Side-chain substitutions in an antibody Fv modelled against LpqH

The target is LpqH, a lipoprotein of Mycobacterium tuberculosis. The site is a patch of beta strands and their adjoining loops. All structures and all judgements of binding here come from computer prediction, not measurement.

Target sequence: MDSGPKVVIDGKDQNVTGSVVCTTAAGNVNIAIGGAATGIAAVLTDGNPPEVKSVGLGNVNGVTLGYTSGTGQGNASATKDGSHYKITGTATGVDMANPMSPVNKSFEIEVTCSTKLAAALEHHHHHH

Starting Fv: VH: QVQLVQSGAEVRKPGASVTVSCKTSGYTLTHHDIVWVRQAPGQGLEWMGVILLFQDLTYFAQKFKGRVTLTRDTSTSTVFMELSSLRSDDTAIYYCARLVWLIFGDGSAAYLDFWGQGTLVTVSS VL: DIVMTQSPLSLPVTPGEAASISCRSSQSLVLSDGNSALDWYLQKPGQSPQLLIYLASKRFTGVPHRFSGSGSGTEFTLKISRVEAEDVGVYYCMQSRNDHTFGQGTKVEIK

Modelled complex:
Amino acid sequence: MDSGPKVVIDGKDQNVTGSVVCTTAAGNVNIAIGGAATGIAAVLTDGNPPEVKSVGLGNVNGVTLGYTSGTGQGNASATKDGSHYKITGTATGVDMANPMSPVNKSFEIEVTCSTKLAAALEHHHHHH
Amino acid sequence: QVQLVQSGAEVRKPGASVTVSCKTSGYTLTHHDIVWVRQAPGQGLEWMGVILLFQDLTYFAQKFKGRVTLTRDTSTSTVFMELSSLRSDDTAIYYCARLVWLIFGDGSAAYLDFWGQGTLVTVSS
Amino acid sequence: DIVMTQSPLSLPVTPGEAASISCRSSQSLVLSDGNSALDWYLQKPGQSPQLLIYLASKRFTGVPHRFSGSGSGTEFTLKISRVEAEDVGVYYCMQSRNDHTFGQGTKVEIK
């Protein structure tokens, strides 16, 4: 039973609730968690294993946390089992009141993309 | 083959402004921050400020707050430093340098691995 | 601000001899992992500064092994085991623990 998304930062569950929206376009899977107000999102390649292009974790205690591949800051990896994704790594954040003291925080995201949505998109795109 | 190439020497009168450009190549501009450092004739290095290129945020040494503006143009991989209300003691070589962060949880260190060639700004009446 | 104090300010050397430059900080530079946020730079005559050492003791890529850094906390040393003619210039320490600051420099010259 899927109990909704799991978002953990430095070992502390963020208790995120709400919808998970997954969109596939241009070879990427775009995952949004808990609506636009959370700022929690990920961009992965649609391969197997997926590669993590970016992760946004929103603002956590005044620090905007994220990961972007190729920057040399942080790290991320992902696994996929059907429509279930697990994304783990280290995000980097800057407190705008103290920008000369960047921080790293560990993170884990577990989400399930809708099986019904995936099936509908497949039927729409030629599998009829 | 990371390079930082600065604009040419400038001469200004007191009270004017000057802009120095720093064009980067061999990496993606927003992946590293840029520090500005100056050196008056016969003097040591003086840290002026930094632009955090991914966040587009700036931070300045107290001495320079209110007179220095740092901006970026990601389409040309260029950072700009503008110094206003120039005085004769602003005569210096101005350097841009690429900053690399080393982040250890809630603490950090940094180093400046590549430097521009320097731009002489002369302020004289 | 963390004040960085170098000594000596001028260091005449004979080629082939060792040289030692000290840097002291007004506050500890130790990070949570035990490293110290201290760099060393060389500015050769007419050139931009170049990075030699970071995290007090780690040699940057391409830097000759005759350069070594040591120290922790508030006291740091750069050593050149056998000075060569191309080692002349001004050596700066820089702290990056808070509000990055340079030392005043040590001029190394051949006597």
């Amino acid at each position: 039973m899927d109990s909704g998304p799991k978002v953990v930062i430095d070992g502390k569950d963020q208790n995120v609730t709400g919808s998970v929206v997954c969109t596939t376009a241009a070879g990427n899977v775009n995952i949004a968690i808990g609506g636009a107000a959370t700022g929690i999102a990920a961009v992965l390649t649609d391969g197997n294993p997926p590669e993590v292009k970016s992760v946004g974790l929103g603002n956590v205690n005044g620090v905007t946390l994220g990961y972007t591949s190729g920057t040399g800051q942080g790290n991320a990896s992902a696994t996929k089992d059907g429509s279930h994704y697990k994304i783990t790594g280290t995000a980097t954040g800057v407190d705008m009141a103290n920008p000369m003291s960047p921080v790293n925080k560990s993170f884990e995201i577990e989400v399930t993309c809708s099986t019904k949505l995936a099936a509908a998109l497949e039927h729409h795109h030629h599998h009829h | 083959q990371v390079q930082l190439v600065q604009s040419g020497a400038e001469v200004r009168k007191p009270g004017a402004s000057v802009t120095v450009s720093c064009k980067t190549s061999g990496y993606t501009l927003t992946h590293h921050d840029i520090v500005w450092v100056r050196q008056a004739p016969g003097q040591g290095l003086e840290w002026m400020g930094v632009i955090l290129l991914f966040q587009d945020l700036t931070y300045f040494a107290q001495k320079f707050k209110g007179r220095v503006t740092l901006t970026r143009d990601t389409s040309t991989s260029t950072v700009f430093m503008e110094l206003s209300s120039l005085r004769s003691d602003d005569t210096a070589i101005y350097y841009c340098a690429r900053l690399v962060w080393l982040i250890f949880g809630d603490g950090s260190a940094a180093y400046l691995d590549f430097w521009g060639q320097g731009t002489l700004v002369t302020v004289s009446s | 601000d963390i004040v960085m104090t170098q000594s000596p300010l001028s260091l005449p050397v004979t080629p082939g001899e060792a040289a030692s430059i000290s840097c002291r900080s007004s506050q500890s530079l130790v990070l949570s992992d035990g490293n110290s946020a201290l760099d060393w730079y060389l500015q050769k005559p007419g050139q931009s500064p170049q990075l030699l050492i970071y995290l007090a003791s780690k040699r940057f890529t391409g830097v000759p092994h005759r350069f070594s850094g040591s120290g922790s906390g508030t006291e740091f040393t750069l050593k050149i085991s056998r000075v060569e003619a191309e080692d002349v210039g001004v050596y700066y320490c820089m702290q990056s623990r808070n509000d990055h600051t340079f030392g005043q420099g040590t001029k190394v010259e051949i006597k």

Numbering is sequential along each chain. Antibody residues carry the prefix VH or VL, and unprefixed residues belong to the target. Initially, VH Trp47, VH Val50, VH Tyr59, VH Trp101 and VL His100 gather around Met100, while CDR-H3 runs along Pro102 to Asn104. This design is the first baseline, and substitutions carry forward only when a trial replaces it.

The first trial, VH His31Leu + VL Asp99Trp, is far less likely to bind, by the model. The CDR-H1 histidine lies against Gly70 and Thr71 and hydrogen-bonds to the Gly70 backbone, which a leucine side chain cannot do. The CDR-L3 aspartate only grazes Met100. The variant cannot be placed reliably, and either change could be responsible.

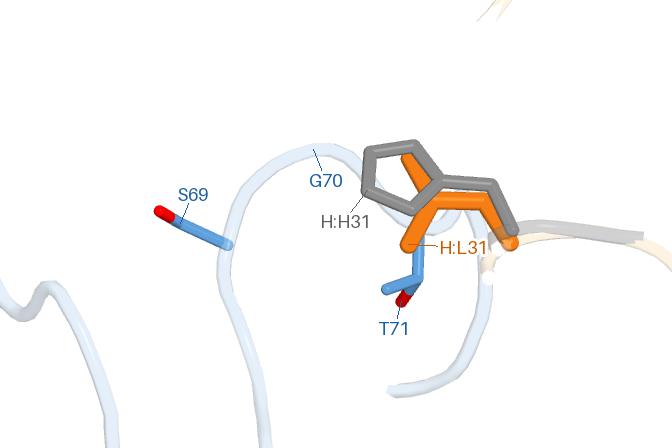
VH His31Leu overlaid on the baseline pose near Ser69, Gly70 and Thr71, with the old side chain gray, the new one orange and the target blue. In every panel, a dashed line is a polar contact in that particular model; the description keeps to bonds found in a majority of the models.

With VH Tyr59Phe, the Fv is expected to be a weaker binder. Both rings rest on Pro99 and Met100, so the contacts do not explain the apparent value of the hydroxyl.

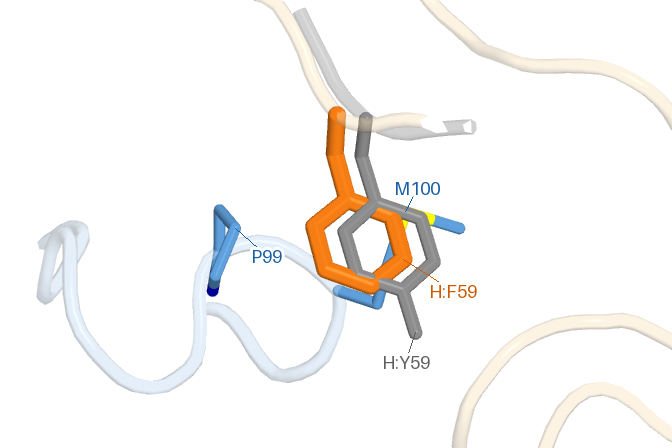
VH Tyr59Phe beside Pro99 and Met100.

VH Leu57Asp gives what is expected to be a much weaker binder, with no dependable pose. This CDR-H2 leucine sits against Met96, and a carboxylate probably pays to shed water there without finding a polar partner.

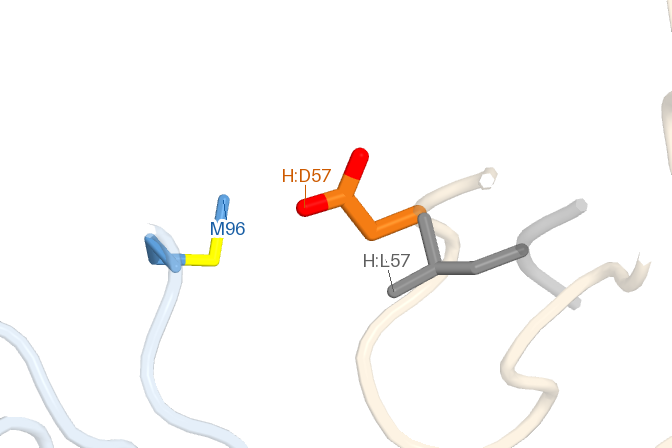
VH Leu57Asp beside Met96.

VH Leu52Ile + VH Phe54His leaves predicted binding about level, and the baseline stays. Isoleucine keeps the leucine's contact with Pro99, while histidine, like phenylalanine, only skims Thr68, now along with Thr71. VH Ile103 also reaches Gln73, without evident benefit.

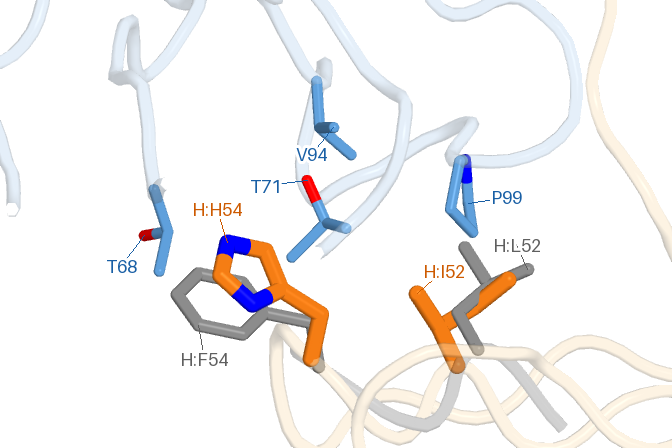
VH Leu52Ile + VH Phe54His with Thr68, Thr71, Val94 and Pro99.

By the model, VH Tyr59Ile + VH Ile103Gln is much less likely to bind. The pair removes the ring on Pro99 and Met100 and puts a polar amide where isoleucine lay along Pro102, Val103 and Asn104. Both losses could weaken hydrophobic packing, but no reliable pose emerges to distinguish them.

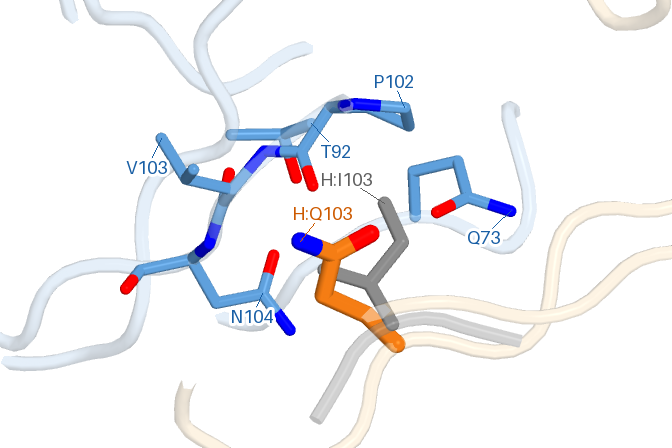
VH Ile103Gln overlaid on the baseline pose near Pro102, Val103 and Asn104.

A much weaker binder is also expected from VH Asp106Ser + VH Ser108Gly. In the baseline, the aspartate brushes Val103 and the serine meets Pro102. The variant's placement is uncertain; trimming both side chains may loosen CDR-H3.

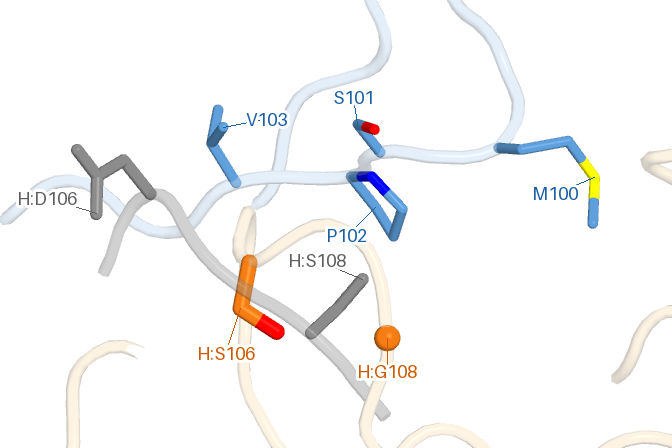
VH Asp106Ser + VH Ser108Gly overlaid on the baseline pose near Met100 to Val103.

The next trial, VH Gly105Ile + VL Asp99Tyr, is far less likely to bind in the model, which finds no convincing pose. The glycine makes a main-chain hydrogen bond with Asn104, and a branched residue might distort that part of the loop. However, this is also the second large loss involving an aromatic replacement for VL Asp99, near Met100, so the cause remains open.

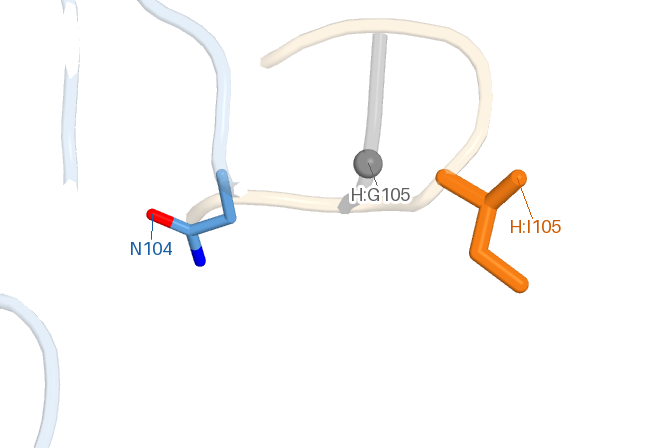
VH Gly105Ile overlaid on the baseline pose near Asn104.

VH Gly105Ser alone is expected to bind about as well as the baseline and is not retained. Serine makes only glancing contact with Val103 to Lys105, but VH Phe104 takes over the main-chain bond to Asn104, and VH Ile103 gains Gln73. The loop seems able to accommodate a small side chain.

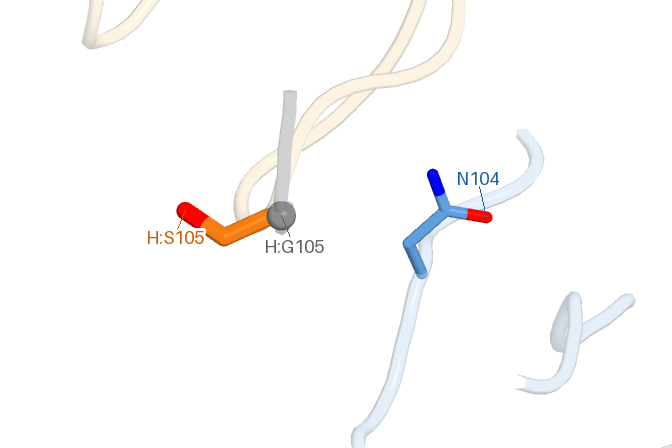
VH Gly105Ser beside Asn104.

VH Phe54Arg + VH Gln55Phe is more likely to bind, by the model, and becomes the baseline. The old CDR-H2 residues scarcely reach Thr68 and Val94, respectively. Now arginine hydrogen-bonds to the Gly66 backbone, and phenylalanine lies across Thr64, Gly93 and Val94. A long hydrogen-bond donor suits exposed backbone, and a flat ring suits the surface over a glycine, although their contributions cannot be separated. VH Ile103 gains Thr92, while VH Gly105 loses its bond to Asn104.

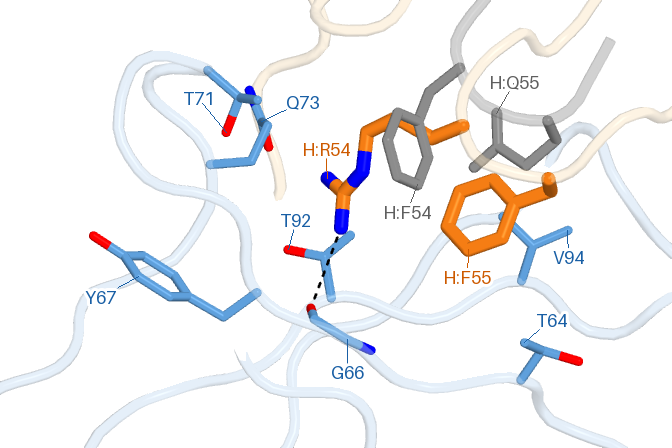
VH Phe54Arg + VH Gln55Phe with Thr64, Gly66, Thr92 and Val94.

Adding VH Ile34Leu + VH Leu57Ile yields what is expected to be a stronger binder, and both carry forward. Neither residue at VH 34 steadily touches the target, and isoleucine at VH 57 preserves the nonpolar contact with Met96. Elsewhere, VH Leu52 settles against Val94 and VH Gly105 regains its bond to Asn104. The benefit may therefore come indirectly from repositioned loops, through either substitution.

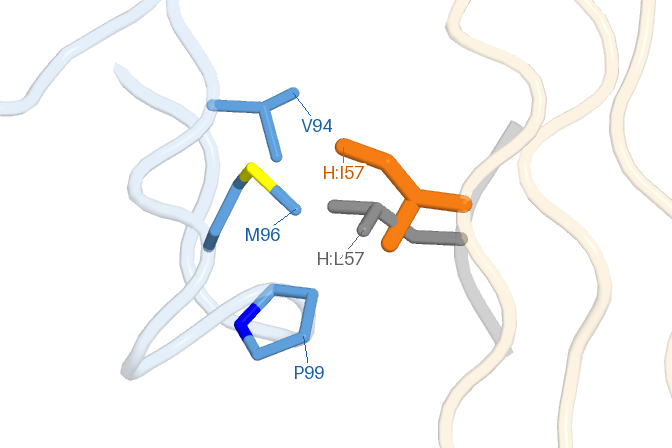
VH Leu57Ile with Val94, Met96 and Pro99.

On this baseline, VH Ser108Phe is much less likely to bind, according to the model. The ring extends the serine's Pro102 contact to Met100 and Ser101, and VH Arg54 and VH Phe55 gain Thr92 and Leu65, respectively. Yet VH Ile103 leaves Val103, and the VH Gly105 bond to Asn104 disappears. CDR-H3 may be displaced, but the contacts do not clearly account for so large a drop.

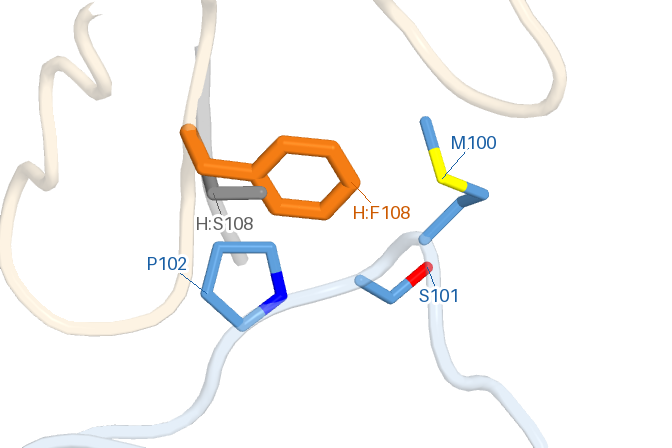
VH Ser108Phe beside Met100, Ser101 and Pro102.

VH Leu52Phe is expected to make a stronger binder and replaces the baseline. Leucine touches Val94, whereas the larger ring spans Val94 and Pro99, plausibly filling the hydrophobic space between them. VH Arg54 adds a hydrogen bond to Thr92, and VH Phe55 spreads onto Leu65 and Gly66. The two CDR-H3 contacts lost in the preceding trial are lost here too, so neither appears essential.

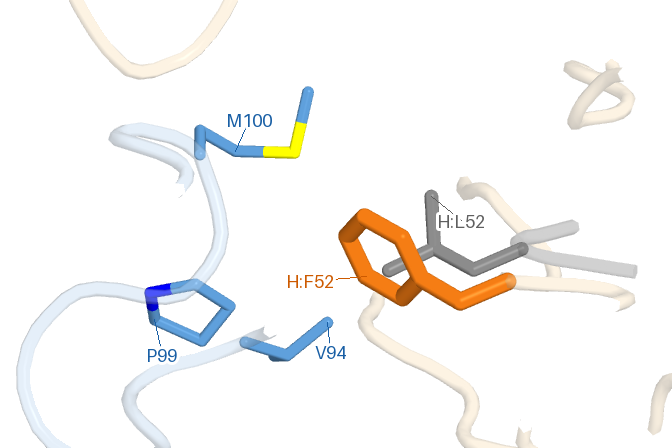
VH Leu52Phe with Val94, Pro99 and Met100.

For VH His31Arg + VH Arg54His, the expectation is a far weaker binder. Arginine at VH 31 still lies on Gly70 and Thr71 but lacks the hydrogen bond. Histidine at VH 54, probably too short, loses the bonds to Gly66 and Thr92, and VH Ile57 comes away from Val94. The lost hydrogen bonds are a plausible cause, though neither substitution is isolated.

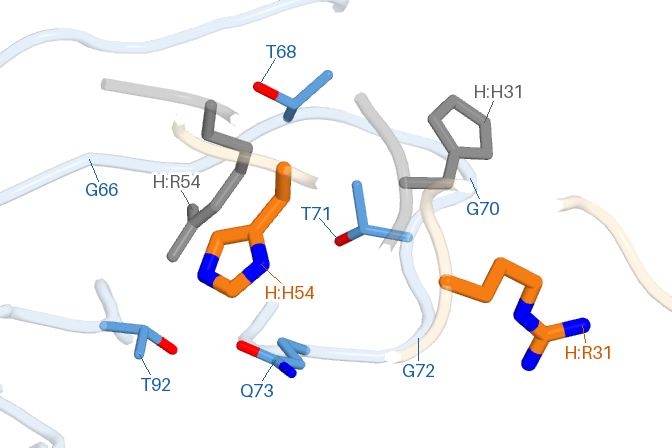
VH His31Arg + VH Arg54His with Gly66, Gly70, Thr71 and Thr92.

VH His31Tyr + VH Ser108Phe is about as likely to bind as the baseline, by the model, and is not adopted. Tyrosine keeps the Gly70 and Thr71 contacts without the hydrogen bond, suggesting that this bond is dispensable. Phenylalanine rests on Met100 to Pro102, which serine now only grazes, and VH Gly105 bonds to Asn104 again. The earlier penalty for VH Ser108Phe thus seems to depend on context or to be offset here.

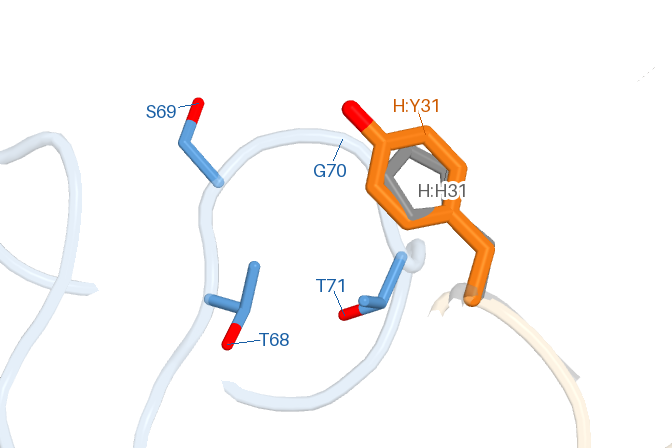
VH His31Tyr near Thr68, Ser69, Gly70 and Thr71.

The best design overall carries VH Ile34Leu + VH Leu52Phe + VH Phe54Arg + VH Gln55Phe + VH Leu57Ile. It has a confidently modelled interface and is expected to be a much stronger binder than the starting Fv.

Final Fv: VH: QVQLVQSGAEVRKPGASVTVSCKTSGYTLTHHDLVWVRQAPGQGLEWMGVIFLRFDITYFAQKFKGRVTLTRDTSTSTVFMELSSLRSDDTAIYYCARLVWLIFGDGSAAYLDFWGQGTLVTVSS VL: DIVMTQSPLSLPVTPGEAASISCRSSQSLVLSDGNSALDWYLQKPGQSPQLLIYLASKRFTGVPHRFSGSGSGTEFTLKISRVEAEDVGVYYCMQSRNDHTFGQGTKVEIK

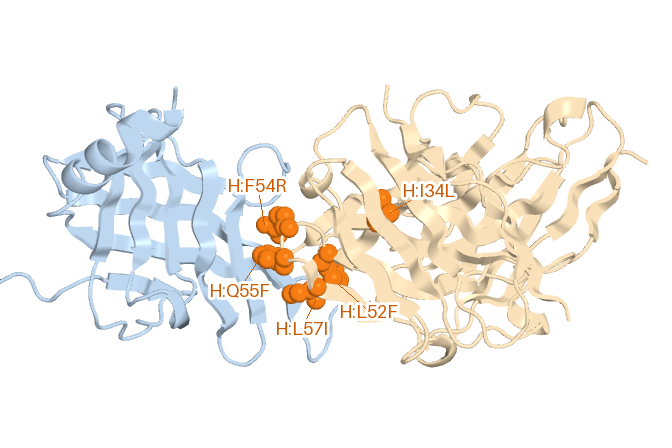
The final complex, with the target pale blue, the Fv pale orange and the side chains that differ from the start as orange spheres.

The predictions favor a largely hydrophobic interface led by CDR-H2: phenylalanine at VH 52 between Val94 and Pro99, another at VH 55 over Thr64 to Gly66, Gly93 and Val94, and an aliphatic residue at VH 57 against Met96. Arginine at VH 54 supplies hydrogen bonds to Gly66 and Thr92. Tyrosine is preferred to phenylalanine at VH 59, within the largely aromatic cluster around Met100, whose other members are untested. The favored design also keeps isoleucine at VH 103 on Pro102, a ring at VH 31 and a small residue at VH 105. The predictions argue against aspartate at VH 57 and show no gain from phenylalanine at VH 108. Aromatics at VL 99, isoleucine at VH 105 and trimming VH 106 and VH 108 also warrant caution, although that evidence comes only from paired substitutions.